Scientist: What surface does this minibinder cover on its target, bacteriophage lambda head decoration protein D?

The target sequence is: MTLETYTPDTRFATSEPAYTTEITIASGEDLAALTPLGQLTATGEFVEWAPGAADGSEVATRMTVAAVDATGGAVVTQAYKSGCFNTDLVVWGAATALQKSLAFAGTPISVQTAG

The 68-residue starting binder is: LRFYKRRIIRIIEKYARGHRLKNAWIRQVRNAQSVEDLIVIAEYLLRKAKSPEMKREARRVLRALRNL

Colleague: It covers mostly loops and a little strand, where acidic side chains lie beside glycines and alanines. Binder R20 and K48 form salt bridges with target D55 and E48, respectively, and binder Q28 hydrogen-bonds to target Q99 and the A94 backbone. Binder helices 2 and 3 rest against the small loop residues. All structures and outcomes here are computed predictions, not measurements.

Scientist: The first trial is D37->T + K48->N, in helix 3. Binder D37 has no stable partner, while K48 pairs with target E48. What happens?

Colleague: It ranks lower than the start, which remains the current lead. No reliable pose emerges. Short, neutral asparagine cannot keep the salt bridge, a plausible cost, though threonine may contribute too.

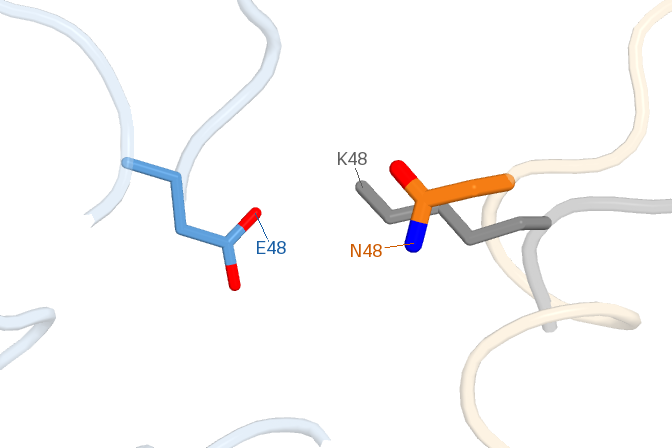
Binder K48->N beside target E48, with the old side chain gray, the new one orange and target residues blue. Only one of the repeated predictions is pictured each time, with dashes for its possible hydrogen bonds; some don't hold up in repeat predictions, and the text doesn't count them.

Scientist: What about R47->K + A58->L? Binder R47, in helix 3, grazes target G93, and A58, in helix 4, makes no lasting contact.

Colleague: The pair scores above the start and becomes the current lead. Neither new residue holds a target contact, but binder R27 now meets target G52, binder Q28 meets P51, and binder Y44 hydrogen-bonds to E48. The benefit may be indirect, through how the helices sit.

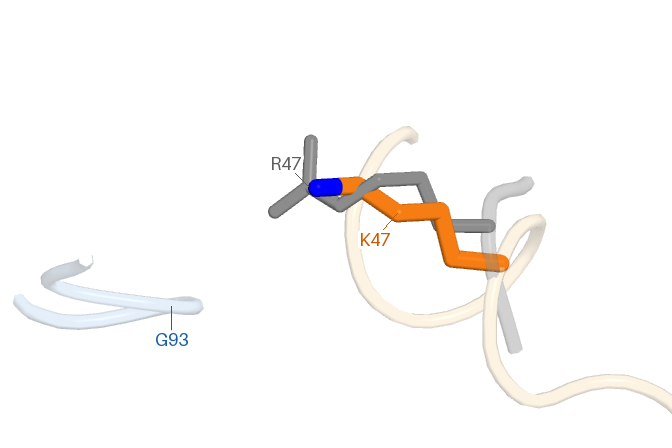
Binder R47->K near target G93.

Scientist: Next is R20->L + R27->E + D37->N. Binder loop residue R20 bridges to target E29 and D55, R27 in helix 2 touches target G52, and D37 now rests on target T96.

Colleague: This is predicted to be strongly deleterious, and the binder cannot be placed with confidence. Removing two arginines and adding a glutamate probably suits this acidic surface poorly.

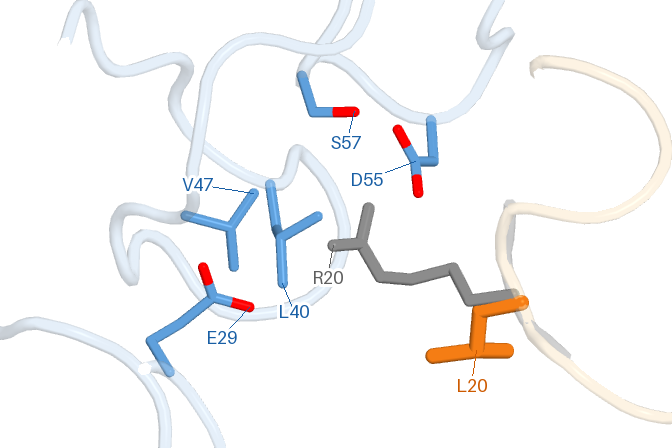
Binder R20->L overlaid on the earlier pose, with target E29, V47, D55 and S57.

Scientist: And R20->L + R27->L + I41->E? The arginines have those same partners, and binder I41, in helix 3, brushes target A94.

Colleague: It ranks far below the current lead, with no dependable pose. Leucine cannot pair with carboxylates, and glutamate at binder position 41 may bring charge against a nonpolar patch. Their effects cannot be separated here.

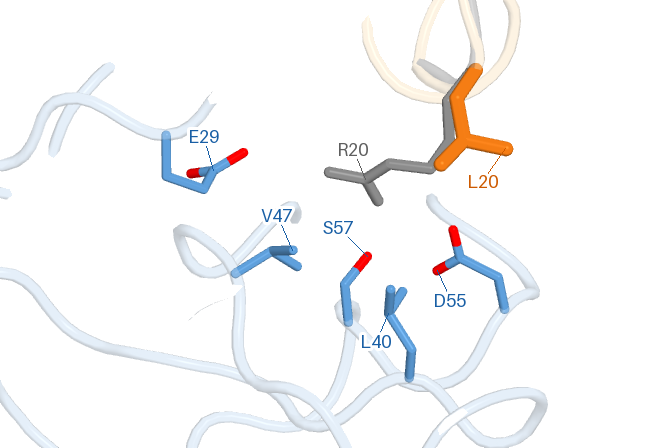
Binder R20->L on the earlier pose, among target E29, L40, V47 and D55.

Scientist: How does K22->M + D37->E fare? Binder K22, in helix 2, has no regular target partner, and D37 lies against target T96.

Colleague: It is predicted to stabilize the complex, so both replacements carry forward. Binder E37 still touches T96, M22 stays off the target, and the contacts with target G52 from R27 and P51 from Q28 fade. Contacts do not explain the gain, though glutamate generally suits a helix better than aspartate.

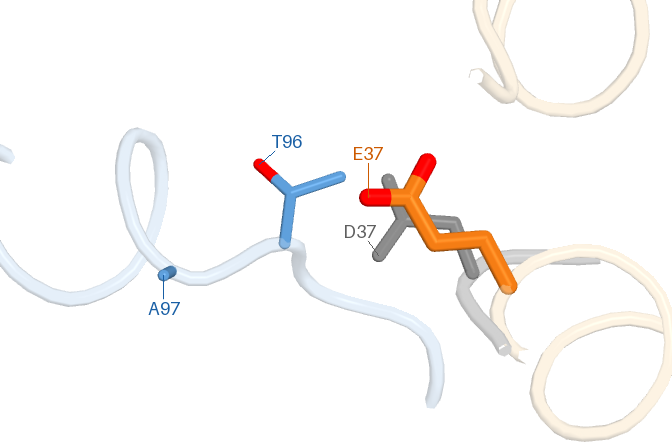
Binder D37->E beside target T96 and A97.

Scientist: Now R20->A + E37->A + Y44->H. Besides its salt bridges, binder R20 touches target V47 and hydrogen-bonds to S57. Binder E37 meets T96, and Y44, in helix 3, covers target E48, G93 and A94, hydrogen-bonding to E48.

Colleague: That scores far below the current lead, leaving the pose uncertain. Alanine has neither arginine's reach nor its charge, and histidine offers less surface than tyrosine, so two parts of the interface may suffer together.

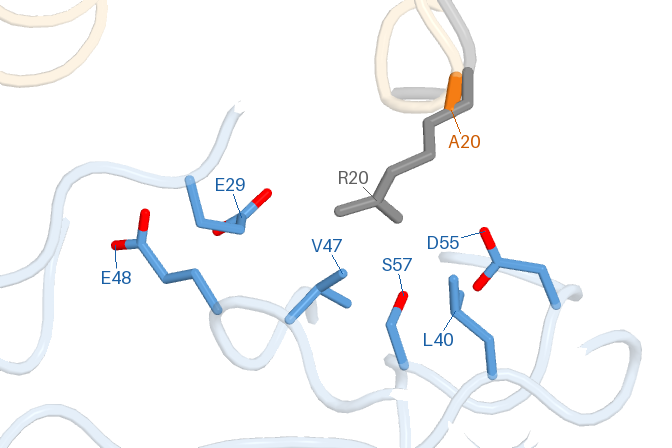
Binder R20->A superimposed on the earlier pose, with target E29, V47, D55 and S57.

Scientist: What of R20->D + A24->S + R27->Q? Binder R20 has that same network, A24 in helix 2 sits against target G52 and A53, and R27 skims G52.

Colleague: The set is predicted to destabilize the complex greatly, and no clear placement results. Aspartate would probably repel target D55, while serine would add a hydroxyl where the fit looks close.

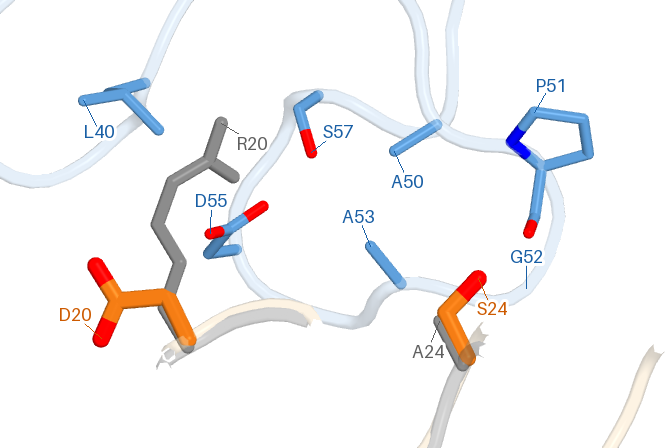
Binder R20->D + A24->S on the earlier pose, near target G52, A53, D55 and S57.

Scientist: Then comes R20->Y + L21->G + A24->V. Alongside the R20 and A24 contacts, this involves binder L21, in helix 2, which leans on target A50.

Colleague: It ranks much lower, without a trustworthy pose. Each replacement has a possible cost: tyrosine drops the charge, glycine removes packing and loosens the helix, and branched valine may crowd the target loop.

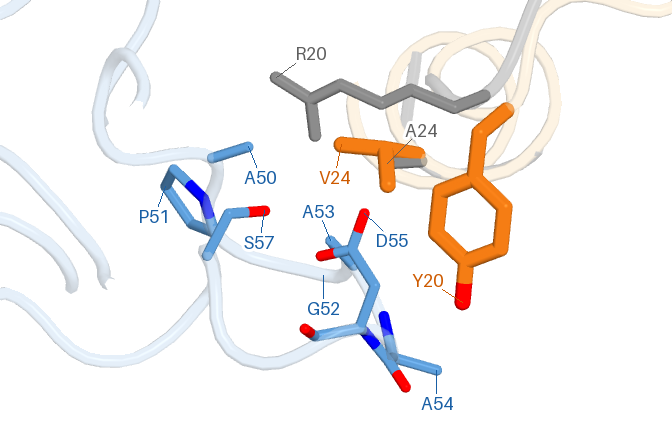
Binder R20->Y + A24->V laid over the earlier pose, with target G52, A53, D55 and S57.

Scientist: What about V40->A + A42->V + K47->R, all in helix 3? Binder V40 rests on target A94, and the other two lack persistent contacts.

Colleague: This scores far above the current lead and takes its place. Restored binder R47 forms a salt bridge with target E48, and binder K48 gains one with E29. A40 only grazes target G93 and A94, and V42 has no steady partner. Binder Y44 loses its contacts with E48, and A24 loses A53. A smaller residue at position 40 may let the helix settle where its charges pair better, but no replacement is tested alone.

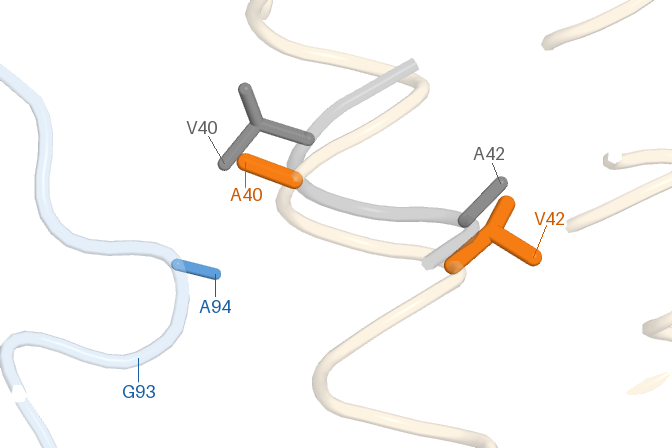
Binder V40->A + A42->V, with target G93 and A94.

Scientist: From there, what does A24->G + K48->R do? Binder A24 touches target G52, and K48 pairs with target E29 and E48.

Colleague: It is predicted to be highly deleterious, with the pose unresolved. The charge is preserved, so the cause may be glycine's flexibility and missing methyl group, arginine's different shape, or both.

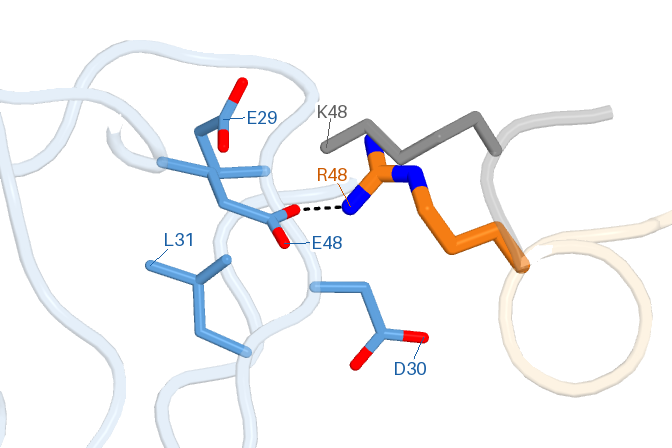
Binder K48->R among target E29, D30, L31 and E48.

Scientist: And L21->F + K50->R? Binder L21 contacts target A50, while K50, in a loop, lightly touches target G28.

Colleague: The variant ranks far lower and has no convincing pose. A rigid aromatic ring may not fit where leucine does, although the loop replacement could also matter.

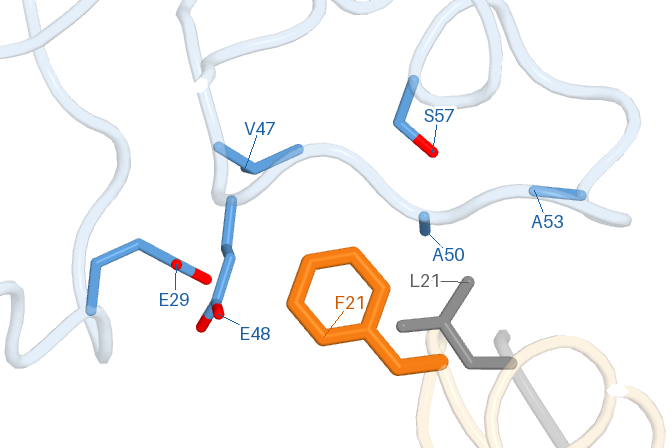
Binder L21->F near target V47, A50, A53 and S57.

Scientist: Next is A24->G + E37->K. Binder A24 lies on target G52, and E37 now only brushes target T96.

Colleague: The prediction is a large destabilization, with no settled placement. Both trials containing this glycine fare badly, suggesting that alanine supports the helix or its packing, but the charge reversal at binder position 37 clouds that reading.

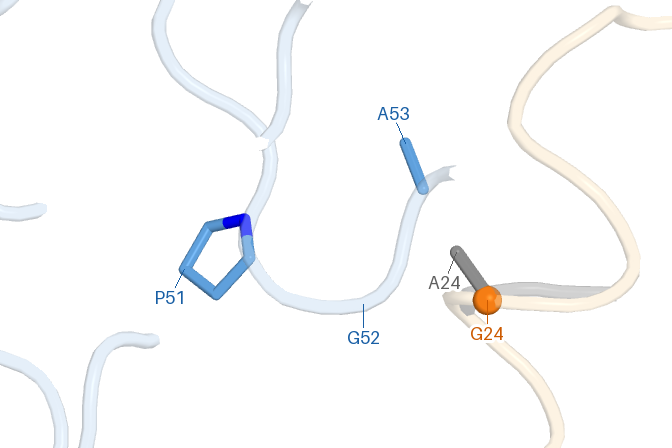
Binder A24->G mapped onto the earlier pose, beside target P51, G52 and A53.

Scientist: How about L21->I + R47->Q? Binder L21 meets target A50, and R47 pairs with target E48.

Colleague: It scores far below the current lead, and its contacts cannot be read reliably. Glutamine gives up the charge needed for the salt bridge, and isoleucine branches closer to the backbone than leucine, which may disturb packing.

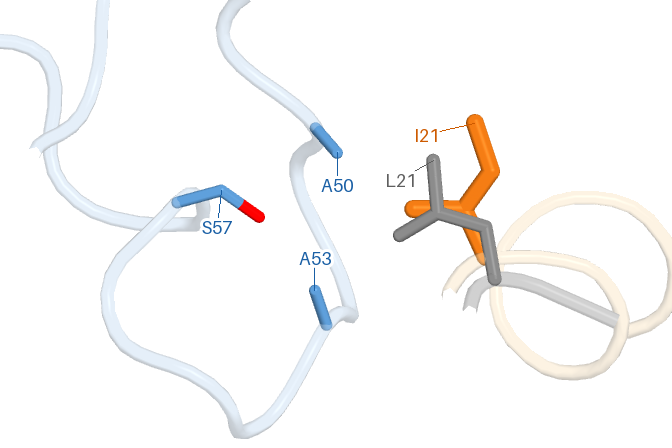
Binder L21->I with target A50, A53 and S57.

Scientist: What follows from E37->D + N67->S? Binder E37 grazes target T96, and N67, in helix 4, has no stable target contact.

Colleague: The pair ranks lower. Neither new residue keeps a target contact, so the interface explains little. The direction agrees with the earlier trial containing D37->E, perhaps reflecting helix preference, though each includes a second replacement.

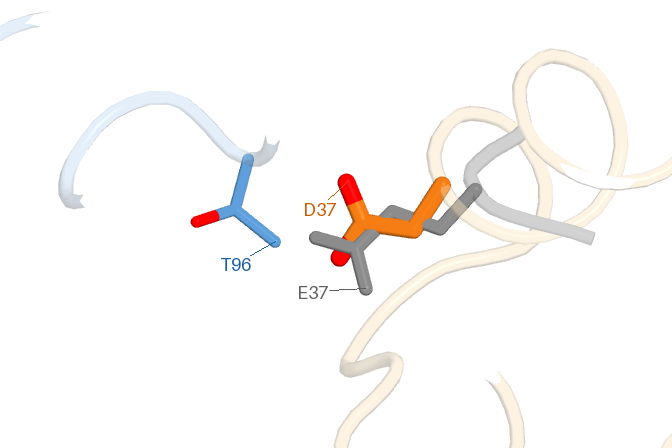
Binder E37->D near target T96.

Scientist: Consider A24->I + Q28->V, in helix 2. Binder A24 touches target G52, and Q28 hydrogen-bonds to target Q99 and the A94 backbone.

Colleague: Together they are predicted to be strongly deleterious, yielding no reliable pose. Valine's side chain cannot make those hydrogen bonds, and isoleucine may be too bulky so near the target backbone.

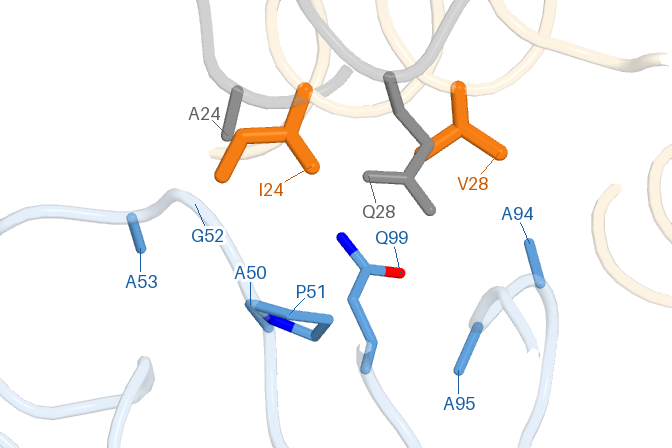
Binder A24->I + Q28->V, with target G52, A94 and Q99.

Scientist: And R20->N + K50->Y? Binder R20 currently engages target V47, D55 and S57, while K50 skims target G28.

Colleague: That ranks much lower, and the binder's position is unclear. Asparagine can hydrogen-bond, but it is neutral and probably too short to stand in for arginine. Tyrosine's share is unknown.

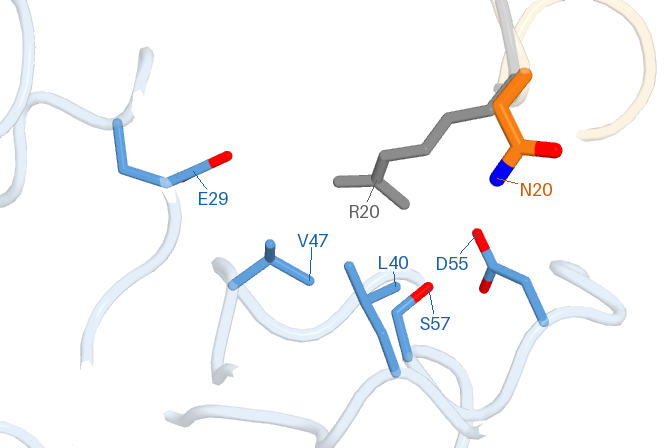
Binder R20->N overlaid on the earlier pose, near target V47, D55 and S57.

Scientist: What about E37->L + R47->K? Binder E37 brushes target T96, and R47 bridges to target E48.

Colleague: It scores far below the current lead, with no dependable pose. R47->K was part of a beneficial pair earlier, but arginine then had no salt bridge to lose. Its reach and broad charged tip may matter in this setting, or leucine at position 37 may be responsible.

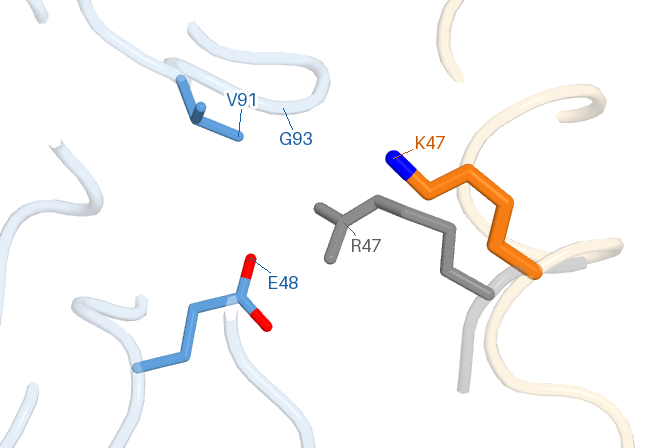
Binder R47->K beside target E48, V91 and G93.

Scientist: How does R20->Y + K48->N compare? Binder R20 contacts target V47, D55 and S57, and K48 pairs with target E29 and E48.

Colleague: It is predicted to destabilize the complex severely, and no firm placement emerges. Both replacements remove positive charges facing target carboxylates, which is the likely cost.

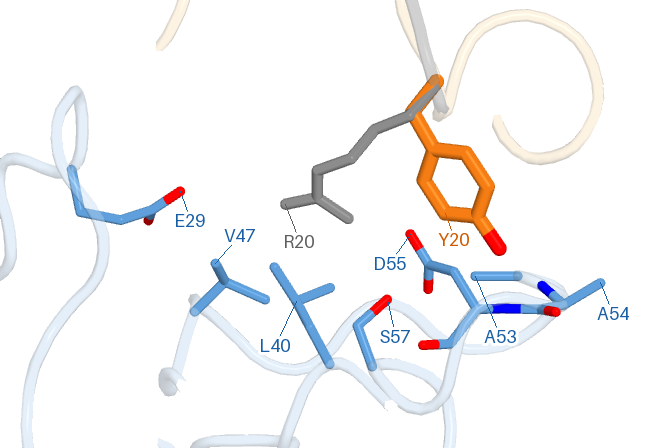
Binder R20->Y on the earlier pose, with target E29, V47, D55 and S57.

Scientist: Which design is best overall?

Colleague: The one from the ninth trial, which ranks far above the start and has a confidently predicted interface. It carries K22->M + D37->E + V40->A + A42->V + A58->L, with position 47 back to arginine.

Its sequence is: LRFYKRRIIRIIEKYARGHRLMNAWIRQVRNAQSVEELIAIVEYLLRKAKSPEMKRELRRVLRALRNL

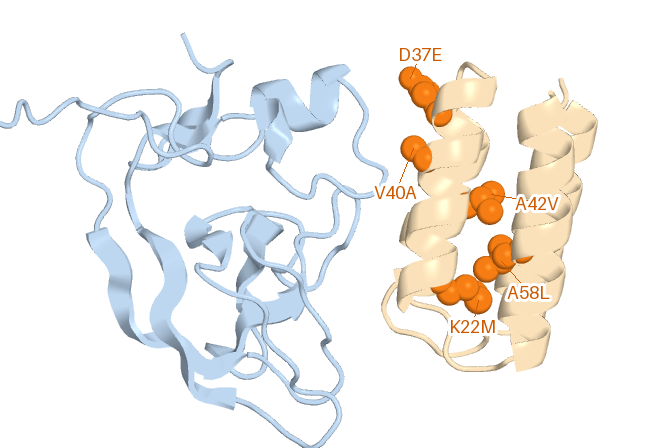
The final complex, with the target pale blue, the binder pale orange and side chains that differ from the start as orange spheres.

Scientist: So what does this target want from a binder?

Colleague: The predictions favor long, positive side chains facing its acids: binder R20 at target D55, R47 at E48, and K48 at E29 and E48. They favor close packing on its loops, with binder L21 on target A50, small A24 on G52, I41 on A94, and aromatic Y44 over G93 and A94. Binder Q28 supplies an amide for target Q99 and the A94 backbone. Alanine at binder position 40 and glutamate at 37 accompany gains.

Because replacements always come in groups, these individual preferences are inferences. The predictions argue against removing those positive charges, putting glycine or bulk at binder position 24, reshaping L21, or stripping Q28 of its hydrogen bonds. Even exchanging lysine and arginine deserves caution where a salt bridge is already modelled.